The target is a ribosomal protein/NADH dehydrogenase domain-containing protein from Theileria orientalis, possibly just one domain of it. The binding site lies across several strands and their neighboring loops, with a helical patch at one side. The binder is a 122-residue nanobody, numbered sequentially along its chain.

Target sequence: MIHPRRLDRIIHASPLSLKYISKVTLRFSNENKLAKSFVRDYFPLMAHENPHIQFHNKCVENKPEHCVIHLEDGSSRVFNLRFYLYPQQLMQRILDLNDD

Starting nanobody: QVQLQESGGGLVQPGGSLRLSCSASGSISDFIIMGWYRQALGKQRELVANIDEDGITYYIDSVKGRFTISRDNAKNMVYLQMNSLKPEDTAVYFCNAKEVSGNPRLADYNYWGQGTQVTVSS

The predicted pose of the binder on its target:
């Protein structure tokens, strides 16, 4: 796994091409700092070069916190947010979907 | 353990209609994505339609305007209304549900039904 600060530099140093993604949805409790940071920092970064992506977030309580990536072919992936300490880790999982 | 069970398949003439139902043995409110896949003889399983927890739907191009997916959380049911059926729609149809995975190597956890046969033949 790439160190979080190194991955962050790589992402910010070049435009993100996310043509395979149609929608990103996050659902998390108000106490989830990773998810809040992801929405604040990464949603704008992803949207910058990818105006086709729809972004949604919603507060949920007493339910598993997750990220849904909807792909352009209609398929989707659901990521469990509890496995991540840093938002860069979630971003890497999303980037890895391009290699399917 | 949630179990999914499909029903409503059968033999129908071209242009006919069928309604597939998928019942869950537990609450479907925790399922993030539910959907229908199909597998024709000798082919890979393919997505047909899905519906998220907000009720937003997706359909593959070959079924748009003919098929309608719906979700009834109160009854723990997912439906696929299939109209204007064509021979190309002949396949085993599978109900699928996705939730978060407890395994960090997997993105999501998938539940599958046993499948129901749909045959469109003159």
């Amino acid at each position: 796994m790439i160190h979080p600060r190194r991955l962050d530099r790589i992402i910010h140093a070049s435009p993100l091409s996310l043509k395979y993604i149609s929608k990103v949805t996050l659902r998390f409790s108000n106490e989830n700092k990773l998810a809040k940071s992801f929405v604040r920092d990464y949603f704008p970064l992803m949207a910058h070069e990818n105006p086709h992506i729809q972004f949604h977030n919603k507060c949920v309580e007493n339910k598993p916190e997750h990220c849904v990536i909807h792909l352009e072919d209609g398929s989707s992936r659901v990521f469990n947010l509890r496995f991540y300490l840093y938002p860069q880790q979630l971003m890497q999982r999303i980037l890895d979907l391009n290699d399917d | 353990q949630v179990q999914l069970q499909e029903s409503g398949g059968g033999l129908v003439q071209p242009g006919g209609s069928l309604r597939l139902s998928c019942s869950a043995s537990g609450s479907i409110s925790d399922f993030i994505i539910m959907g229908w896949y199909r597998q024709a003889l000798g082919k890979q399983r393919e997505l047909v339609a899905n519906i998220d927890e907000d009720g937003i739907t997706y359909y593959i191009d070959s079924v748009k305007g003919r098929f309608t997916i719906s979700r009834d959380n109160a009854k723990n049911m997912v439906y696929l209304q299939m109209n204007s059926l064509k021979p190309e729609d002949t396949a085993v149809y599978f109900c699928n549900a996705k939730e978060v995975s407890g395994n960090p190597r997997l993105a999501d956890y998938n539940y599958w039904g046993q499948g129901t046969q749909v045959t469109v033949s003159s």

At the start, the binder's CDR2 faces target Lys23, Arg27 and the loop carrying Asp73 and Gly74. CDR3 runs along target Val78, Phe79 and Asn80, while CDR1 reaches His66 and Val78. All structures and all gains or losses in binding described here come from computation, and none has been checked by experiment.

## Mutant 1: positions 53 and 106

The edits are Glu53→Leu and Leu106→Gln. In CDR2, Glu53 lies against target Arg27, forms a salt bridge with it and hydrogen-bonds to target His66; Leu106 in CDR3 has no stable contact. Predicted binding is weaker, and no reliable pose emerges. Leucine can make neither polar interaction, a plausible cause, although the edits are not tested separately.

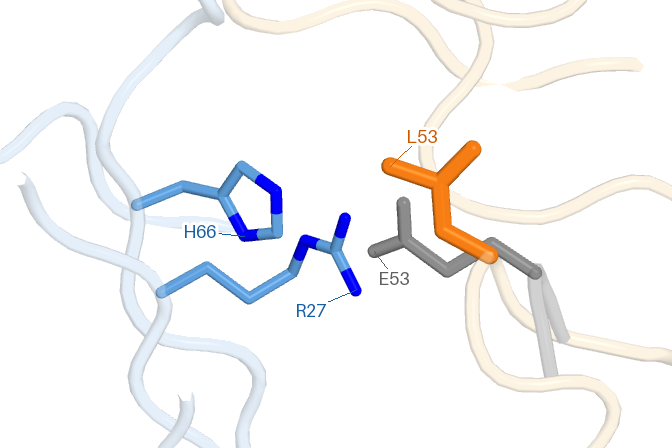
Glu53→Leu near target Arg27 and His66, with the old side chain gray, the new one orange and target residues blue. Dashes in these pictures mark polar contacts in a single prediction; only those that persist from model to model count as bonds in the text.

## Mutant 2: position 32

Ile32→Leu alters a CDR1 residue that rests on target His66 and Val78. This edit is expected to reduce affinity sharply, and the nanobody can no longer be placed with confidence. Both side chains are hydrophobic and equal in size, so shape probably matters: isoleucine branches closer to the backbone.

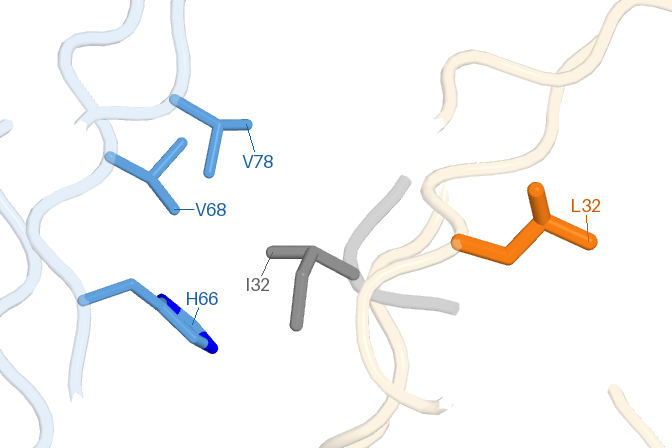
Ile32→Leu with target His66, Val68 and Val78.

## Mutant 3: position 98

Lys98→Glu reverses a charge in CDR3, where the lysine only grazes target Ser76. The change is computed to be highly unfavorable, with no dependable pose. So light a contact does not explain the loss. Lys98 may instead support the conformation of CDR3.

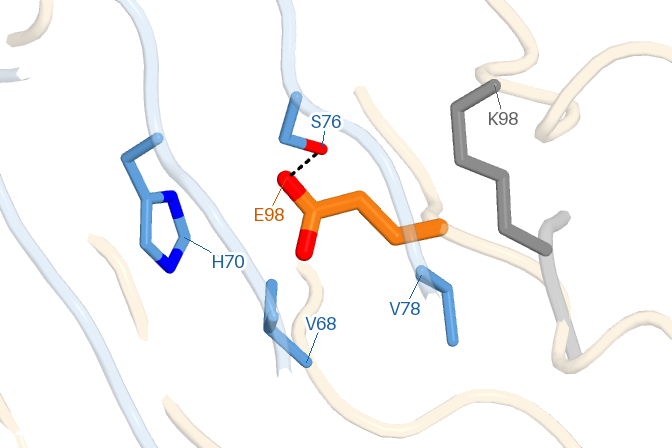
Lys98→Glu with target Val68, His70, Ser76 and Val78.

## Mutant 4: positions 104, 107 and 109

This mutant combines Pro104→Arg, Ala107→Asp and Tyr109→Glu, all in CDR3. Pro104 sits against target Phe83 and Ala107 against target Phe79, while Tyr109 makes no lasting contact. Predicted binding is stronger, and the mutant becomes the running best with all three edits.

Arg104 still leans on Phe83, and Glu109 stays unengaged. Asp107 keeps the Phe79 contact and adds salt bridges to target Arg77 and Arg93. An acid between these positive groups is the likeliest source of the gain, though its share is not isolated.

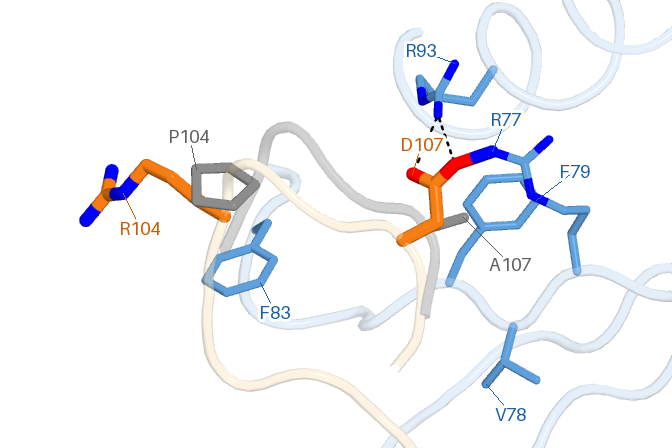
Ala107→Asp and Pro104→Arg with target Arg77, Phe79, Phe83 and Arg93.

## Mutant 5: positions 58, 98 and 108

Next come Tyr58→Leu, Lys98→Leu and Asp108→Asn. Tyr58 in CDR2 covers target Asp73 and Gly74 and hydrogen-bonds to the Asp73 backbone. Lys98 brushes target Ser76, and Asp108 in CDR3 touches target Val78 and hydrogen-bonds to its backbone. Predicted binding is far weaker, and the pose becomes uncertain. Leucine lacks tyrosine's ring and hydroxyl, but any of the edits could contribute.

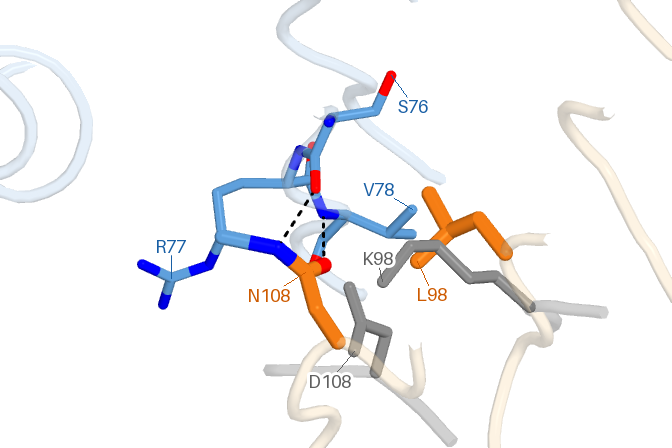
Asp108→Asn and Lys98→Leu with target Ser76, Arg77 and Val78.

## Mutant 6: positions 54, 98 and 108

Here the edits are Asp54→Gln, Lys98→Asp and Asp108→Tyr. Asp54 in CDR2 forms a salt bridge with target Arg27, Lys98 skims target Ser76, and Asp108 bonds to the backbone of target Val78. The combination is expected to reduce affinity greatly and yields no trustworthy pose. Placing an acid at 98 echoes mutant 3, and removing the acids at 54 and 108 may add to the cost.

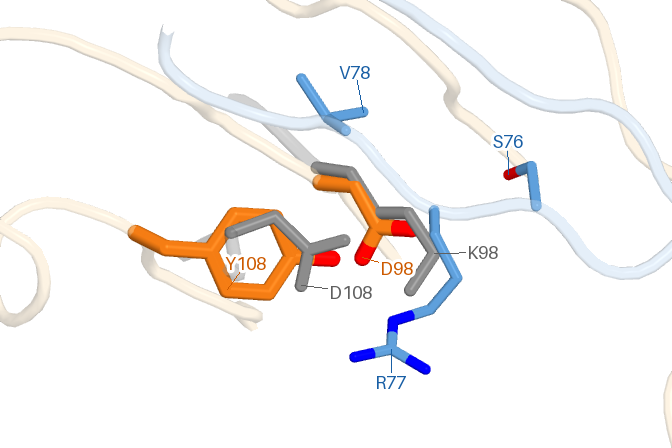
Asp108→Tyr and Lys98→Asp, overlaid on the earlier design's pose, with target Ser76, Arg77 and Val78.

## Mutant 7: positions 53 and 108

Glu53→Asn and Asp108→Val replace the partner of target Arg27 and His66 and the residue bonded to the backbone of target Val78. The pair is computed to be unfavorable. Asn53, shorter and neutral, holds no steady contact, while Val108 touches Val78 without the hydrogen bond. Binder Ile56 now meets target Lys23, which apparently cannot offset the lost polar interactions.

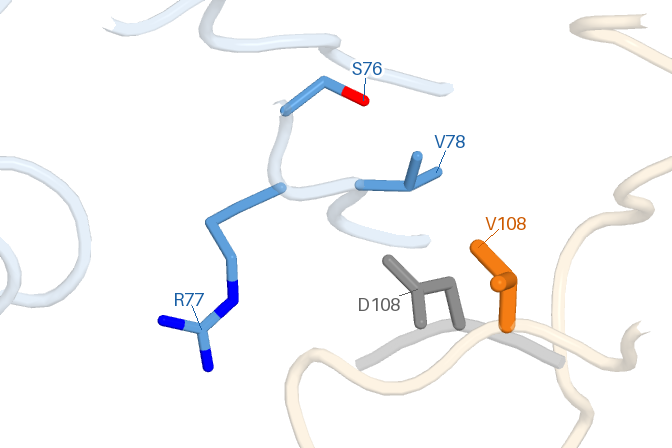
Asp108→Val with target Ser76, Arg77 and Val78.

## Mutant 8: position 54

Asp54→Leu changes the aspartate paired with target Arg27. Predicted binding is weaker. Leu54 settles against target Thr25 and Lys58, binder Ile56 reaches target Lys23 and His56, and binder Val100 shifts from target His66 to Val78. Despite the new packing, this positively charged patch seems better served by an acid.

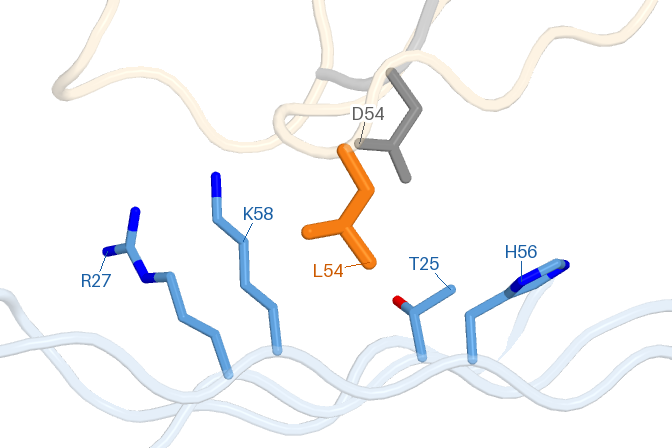
Asp54→Leu with target Thr25, Arg27, His56 and Lys58.

## Mutant 9: positions 98 and 100

Lys98→Ser and Val100→Gly both shorten CDR3 side chains. Lys98 lies at the edge of target Ser76, and Val100 nestles among target Pro64, His66 and Asn80. A large drop in predicted affinity follows, with no convincing pose. Glycine removes the packing surface and may loosen the loop, but its effect cannot be separated from losing Lys98.

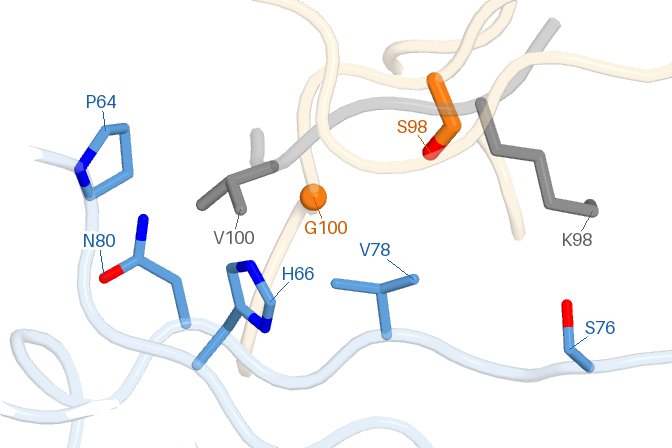
Val100→Gly and Lys98→Ser with target Pro64, His66, Ser76, Val78 and Asn80.

## Mutant 10: positions 30, 58 and 98

This mutant carries Asp30→Tyr, Tyr58→Asp and Lys98→Asn. Asp30 in CDR1 and Lys98 make only glancing contact with target Lys63 and Ser76, respectively, while Tyr58 holds the target's Asp73–Gly74 loop. Together the edits are expected to reduce affinity.

The interface rearranges: Tyr30 meets target Pro64, Asp58 pairs with target Lys23, and Asn98 touches target Val78. Binder Asp52 switches from Lys23 to target Arg27, and binder Asp108 pairs with target Arg77. Meanwhile, binder Glu53 loses its Arg27 salt bridge and binder Asn50 its bond to Gly74. The new pairings seem largely to displace existing ones.

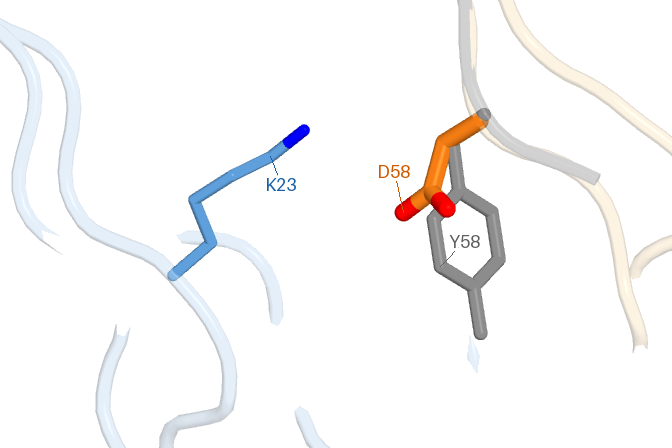
Tyr58→Asp near target Lys23, with the old binder overlaid on the new pose.

## Mutant 11: positions 100 and 102

The edits are Val100→His and Gly102→Asn in CDR3. Val100 contacts target Pro64, His66 and Asn80, and Gly102 scarcely reaches target Asn80 and Phe83. The result is computed to be unfavorable. Asn102 gains a hydrogen bond to Asn80 and binder Lys98 meets target Val78, but His100 keeps only Pro64 and Asn80. The larger, polar ring may fit beside His66 less well than valine.

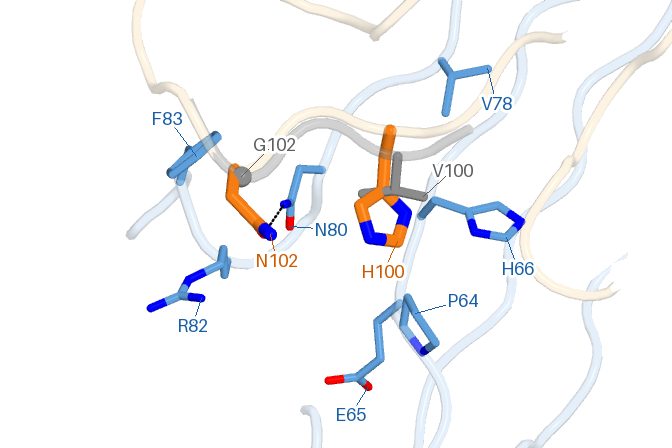
Val100→His and Gly102→Asn with target Pro64, His66, Asn80 and Phe83.

## Mutant 12: positions 102 and 106

Gly102→Glu and Leu106→Arg introduce charges into CDR3. Gly102 lightly touches target Asn80 and Phe83, and Leu106 has no regular partner. This pair is expected to enhance affinity, and both edits join the running best. Glu102 forms a salt bridge with target Arg82, while Arg106 finds no stable contact. Glutamate's reach and charge offer the simplest explanation, though an indirect contribution from Arg106 remains possible.

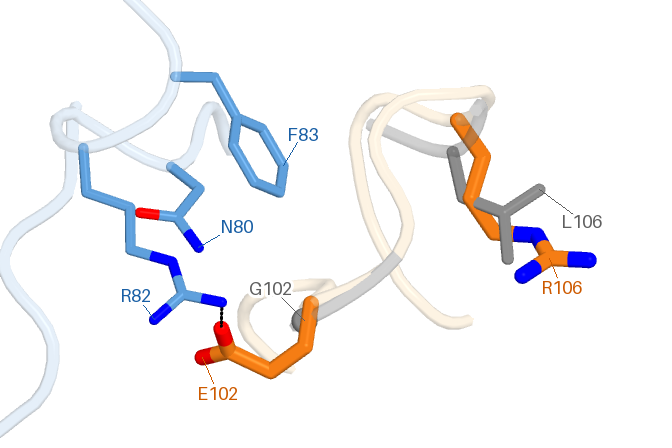
Gly102→Glu and Leu106→Arg with target Asn80, Arg82 and Phe83.

## Mutant 13: position 56

Ile56→Thr alters a CDR2 residue that only just reaches target Lys23. Predicted binding is stronger, so this mutant becomes the running best. Thr56 hydrogen-bonds to Lys23. Threonine keeps isoleucine's branching near the backbone and adds a hydroxyl, which probably suits the lysine's charged tip better than hydrocarbon does.

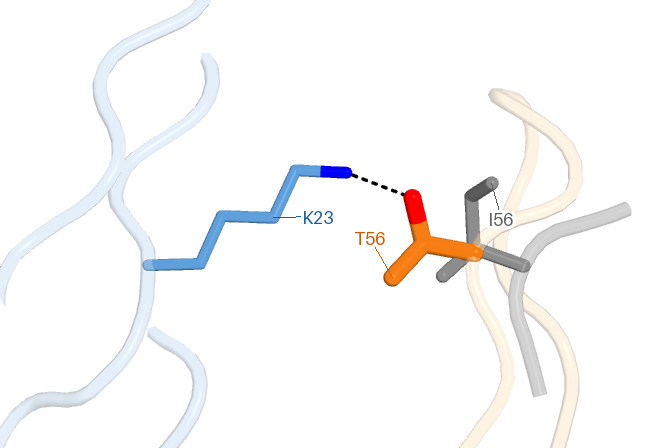
Ile56→Thr with target Lys23.

## Mutant 14: positions 53 and 58

Glu53→Ile and Tyr58→His both fall in CDR2. In the running best, Glu53 lies against target Arg27 and His66 and hydrogen-bonds to the latter, while Tyr58 grips target Asp73 and Gly74. The mutant is computed to be strongly unfavorable.

Ile53 retains only packing with Arg27, and His58 only with Gly74. Binder Asp54 trades target Lys23 for target Lys58, and binder Asp52 stops packing against target His70. Losing hydrogen bonds on both sides of CDR2 probably lets the loop slip.

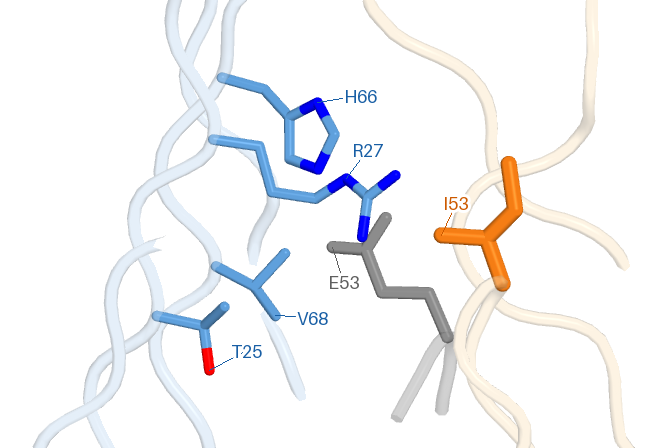
Glu53→Ile with target Thr25, Arg27, His66 and Val68.

## Mutant 15: position 34

Met34→Leu changes a CDR1 residue with no persistent target contact. Predicted binding is essentially unchanged, and the edit is not carried forward. Leu34 also stays off the target, although binder Ile32 picks up target Val68. A conservative swap outside the interface appears to be tolerated.

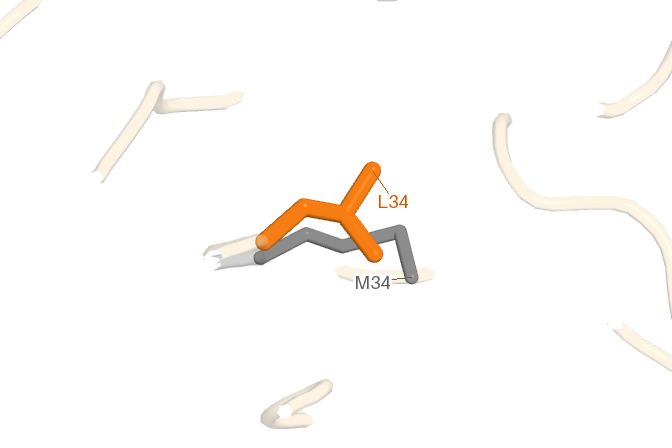
Met34→Leu, with no target residue near enough to be drawn.

## Mutant 16: position 54

Asp54→Leu is now made in the current running best, where the aspartate forms salt bridges with target Lys23 and Arg27. It is expected to reduce affinity severely. Leu54 merely rests on Arg27, binder Asp52 and Thr56 both lose their bonds to Lys23, and Asp52 no longer packs against target His70. The penalty exceeds that in mutant 8, plausibly because Asp54 now supports a wider polar network.

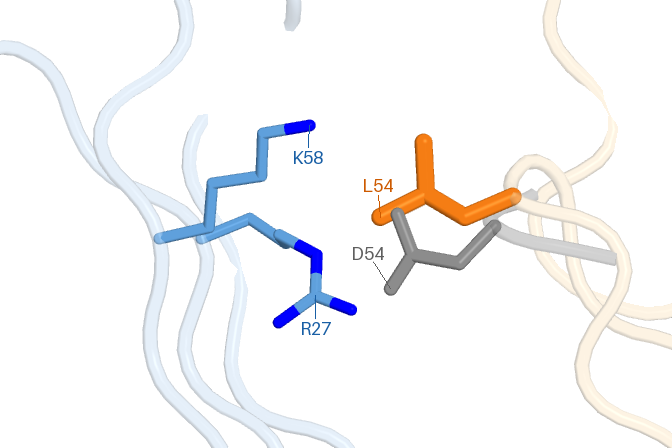
Asp54→Leu with target Arg27 and Lys58, the old binder overlaid on the new pose.

## Mutant 17: position 50

Asn50→Leu replaces a CDR2 residue that hydrogen-bonds to the backbone of target Gly74. Predicted binding is weaker. Leu50 touches Gly74 but cannot make that bond. Binder Ile33 gains contact with target His70, while binder Asp108 loses its bond to the Val78 backbone. The small amide probably helps align the nanobody on the target.

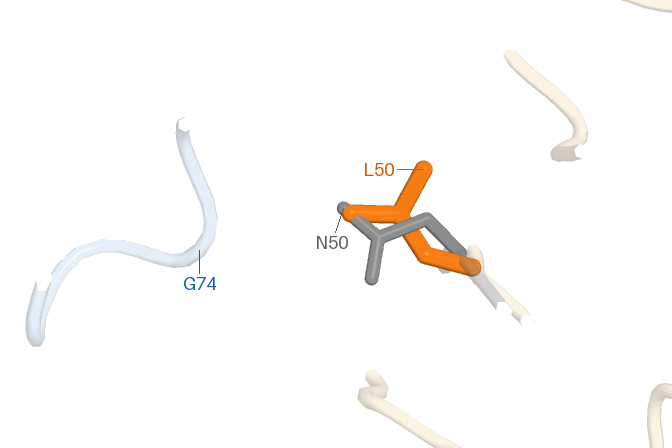
Asn50→Leu with target Gly74.

## Mutant 18: positions 54 and 103

The edits are Asp54→Gly and Asn103→Thr. Asp54 pairs with target Lys23 and Arg27, while Asn103 in CDR3 brushes target Phe83. The combination is computed to be very unfavorable. Gly54 makes no lasting contact, Thr103 remains marginal, and the backbone of binder Glu102 gains a hydrogen bond to target Arg82. Given the leucine results, losing the acid at 54 is the likely main cause.

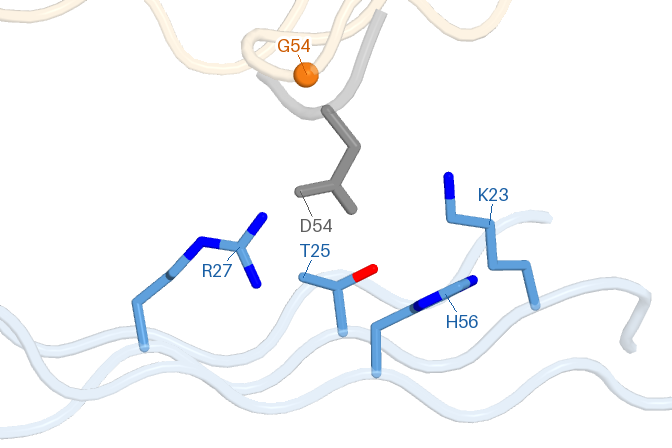
Asp54→Gly with target Lys23, Thr25, Arg27 and His56.

## What the predictions favor

The best design overall is mutant 13, which carries Ile56→Thr, Gly102→Glu, Pro104→Arg, Leu106→Arg, Ala107→Asp and Tyr109→Glu. Its predicted binding is far stronger than that of the starting nanobody, and its interface is modelled with confidence.

Final nanobody: QVQLQESGGGLVQPGGSLRLSCSASGSISDFIIMGWYRQALGKQRELVANIDEDGTTYYIDSVKGRFTISRDNAKNMVYLQMNSLKPEDTAVYFCNAKEVSENRRRDDENYWGQGTQVTVSS

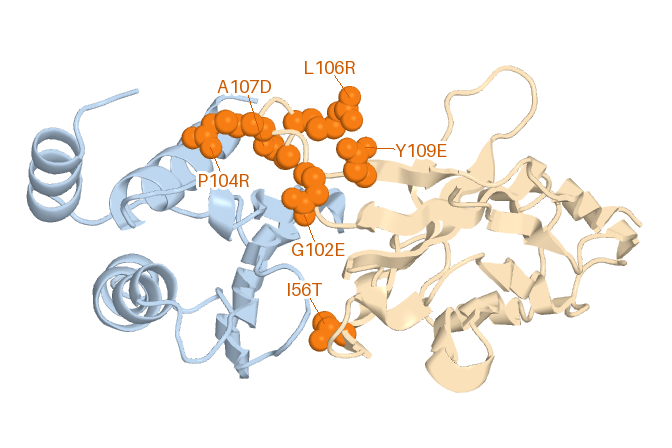
The final complex, with the target pale blue, the binder pale orange and side chains that differ from the start as orange spheres.

The predictions favor acidic and polar binder residues opposite the target's positive groups. In CDR2, Asp52, Asp54 and Thr56 surround target Lys23, while Glu53 and Asp54 face Arg27. In CDR3, Glu102 pairs with target Arg82 and Asp107 with Arg93, although both arrived alongside other edits.

They also favor side chains that hydrogen-bond to the target backbone: Asn50 to Gly74, Tyr58 to Asp73 and Asp108 to Val78. Compact, branched hydrophobic residues suit the area around target His66, specifically Ile32 and Val100. Arg104 lies against target Phe83, whereas Arg106 and Glu109 have no evident interface role.

The changes to avoid are stripping the acid from binder position 53 or 54, exchanging backbone hydrogen bonds for hydrophobic contact, and reshaping Ile32. Lys98 is also best retained: it hardly touches the target, yet every mutant that replaces it has weaker predicted binding.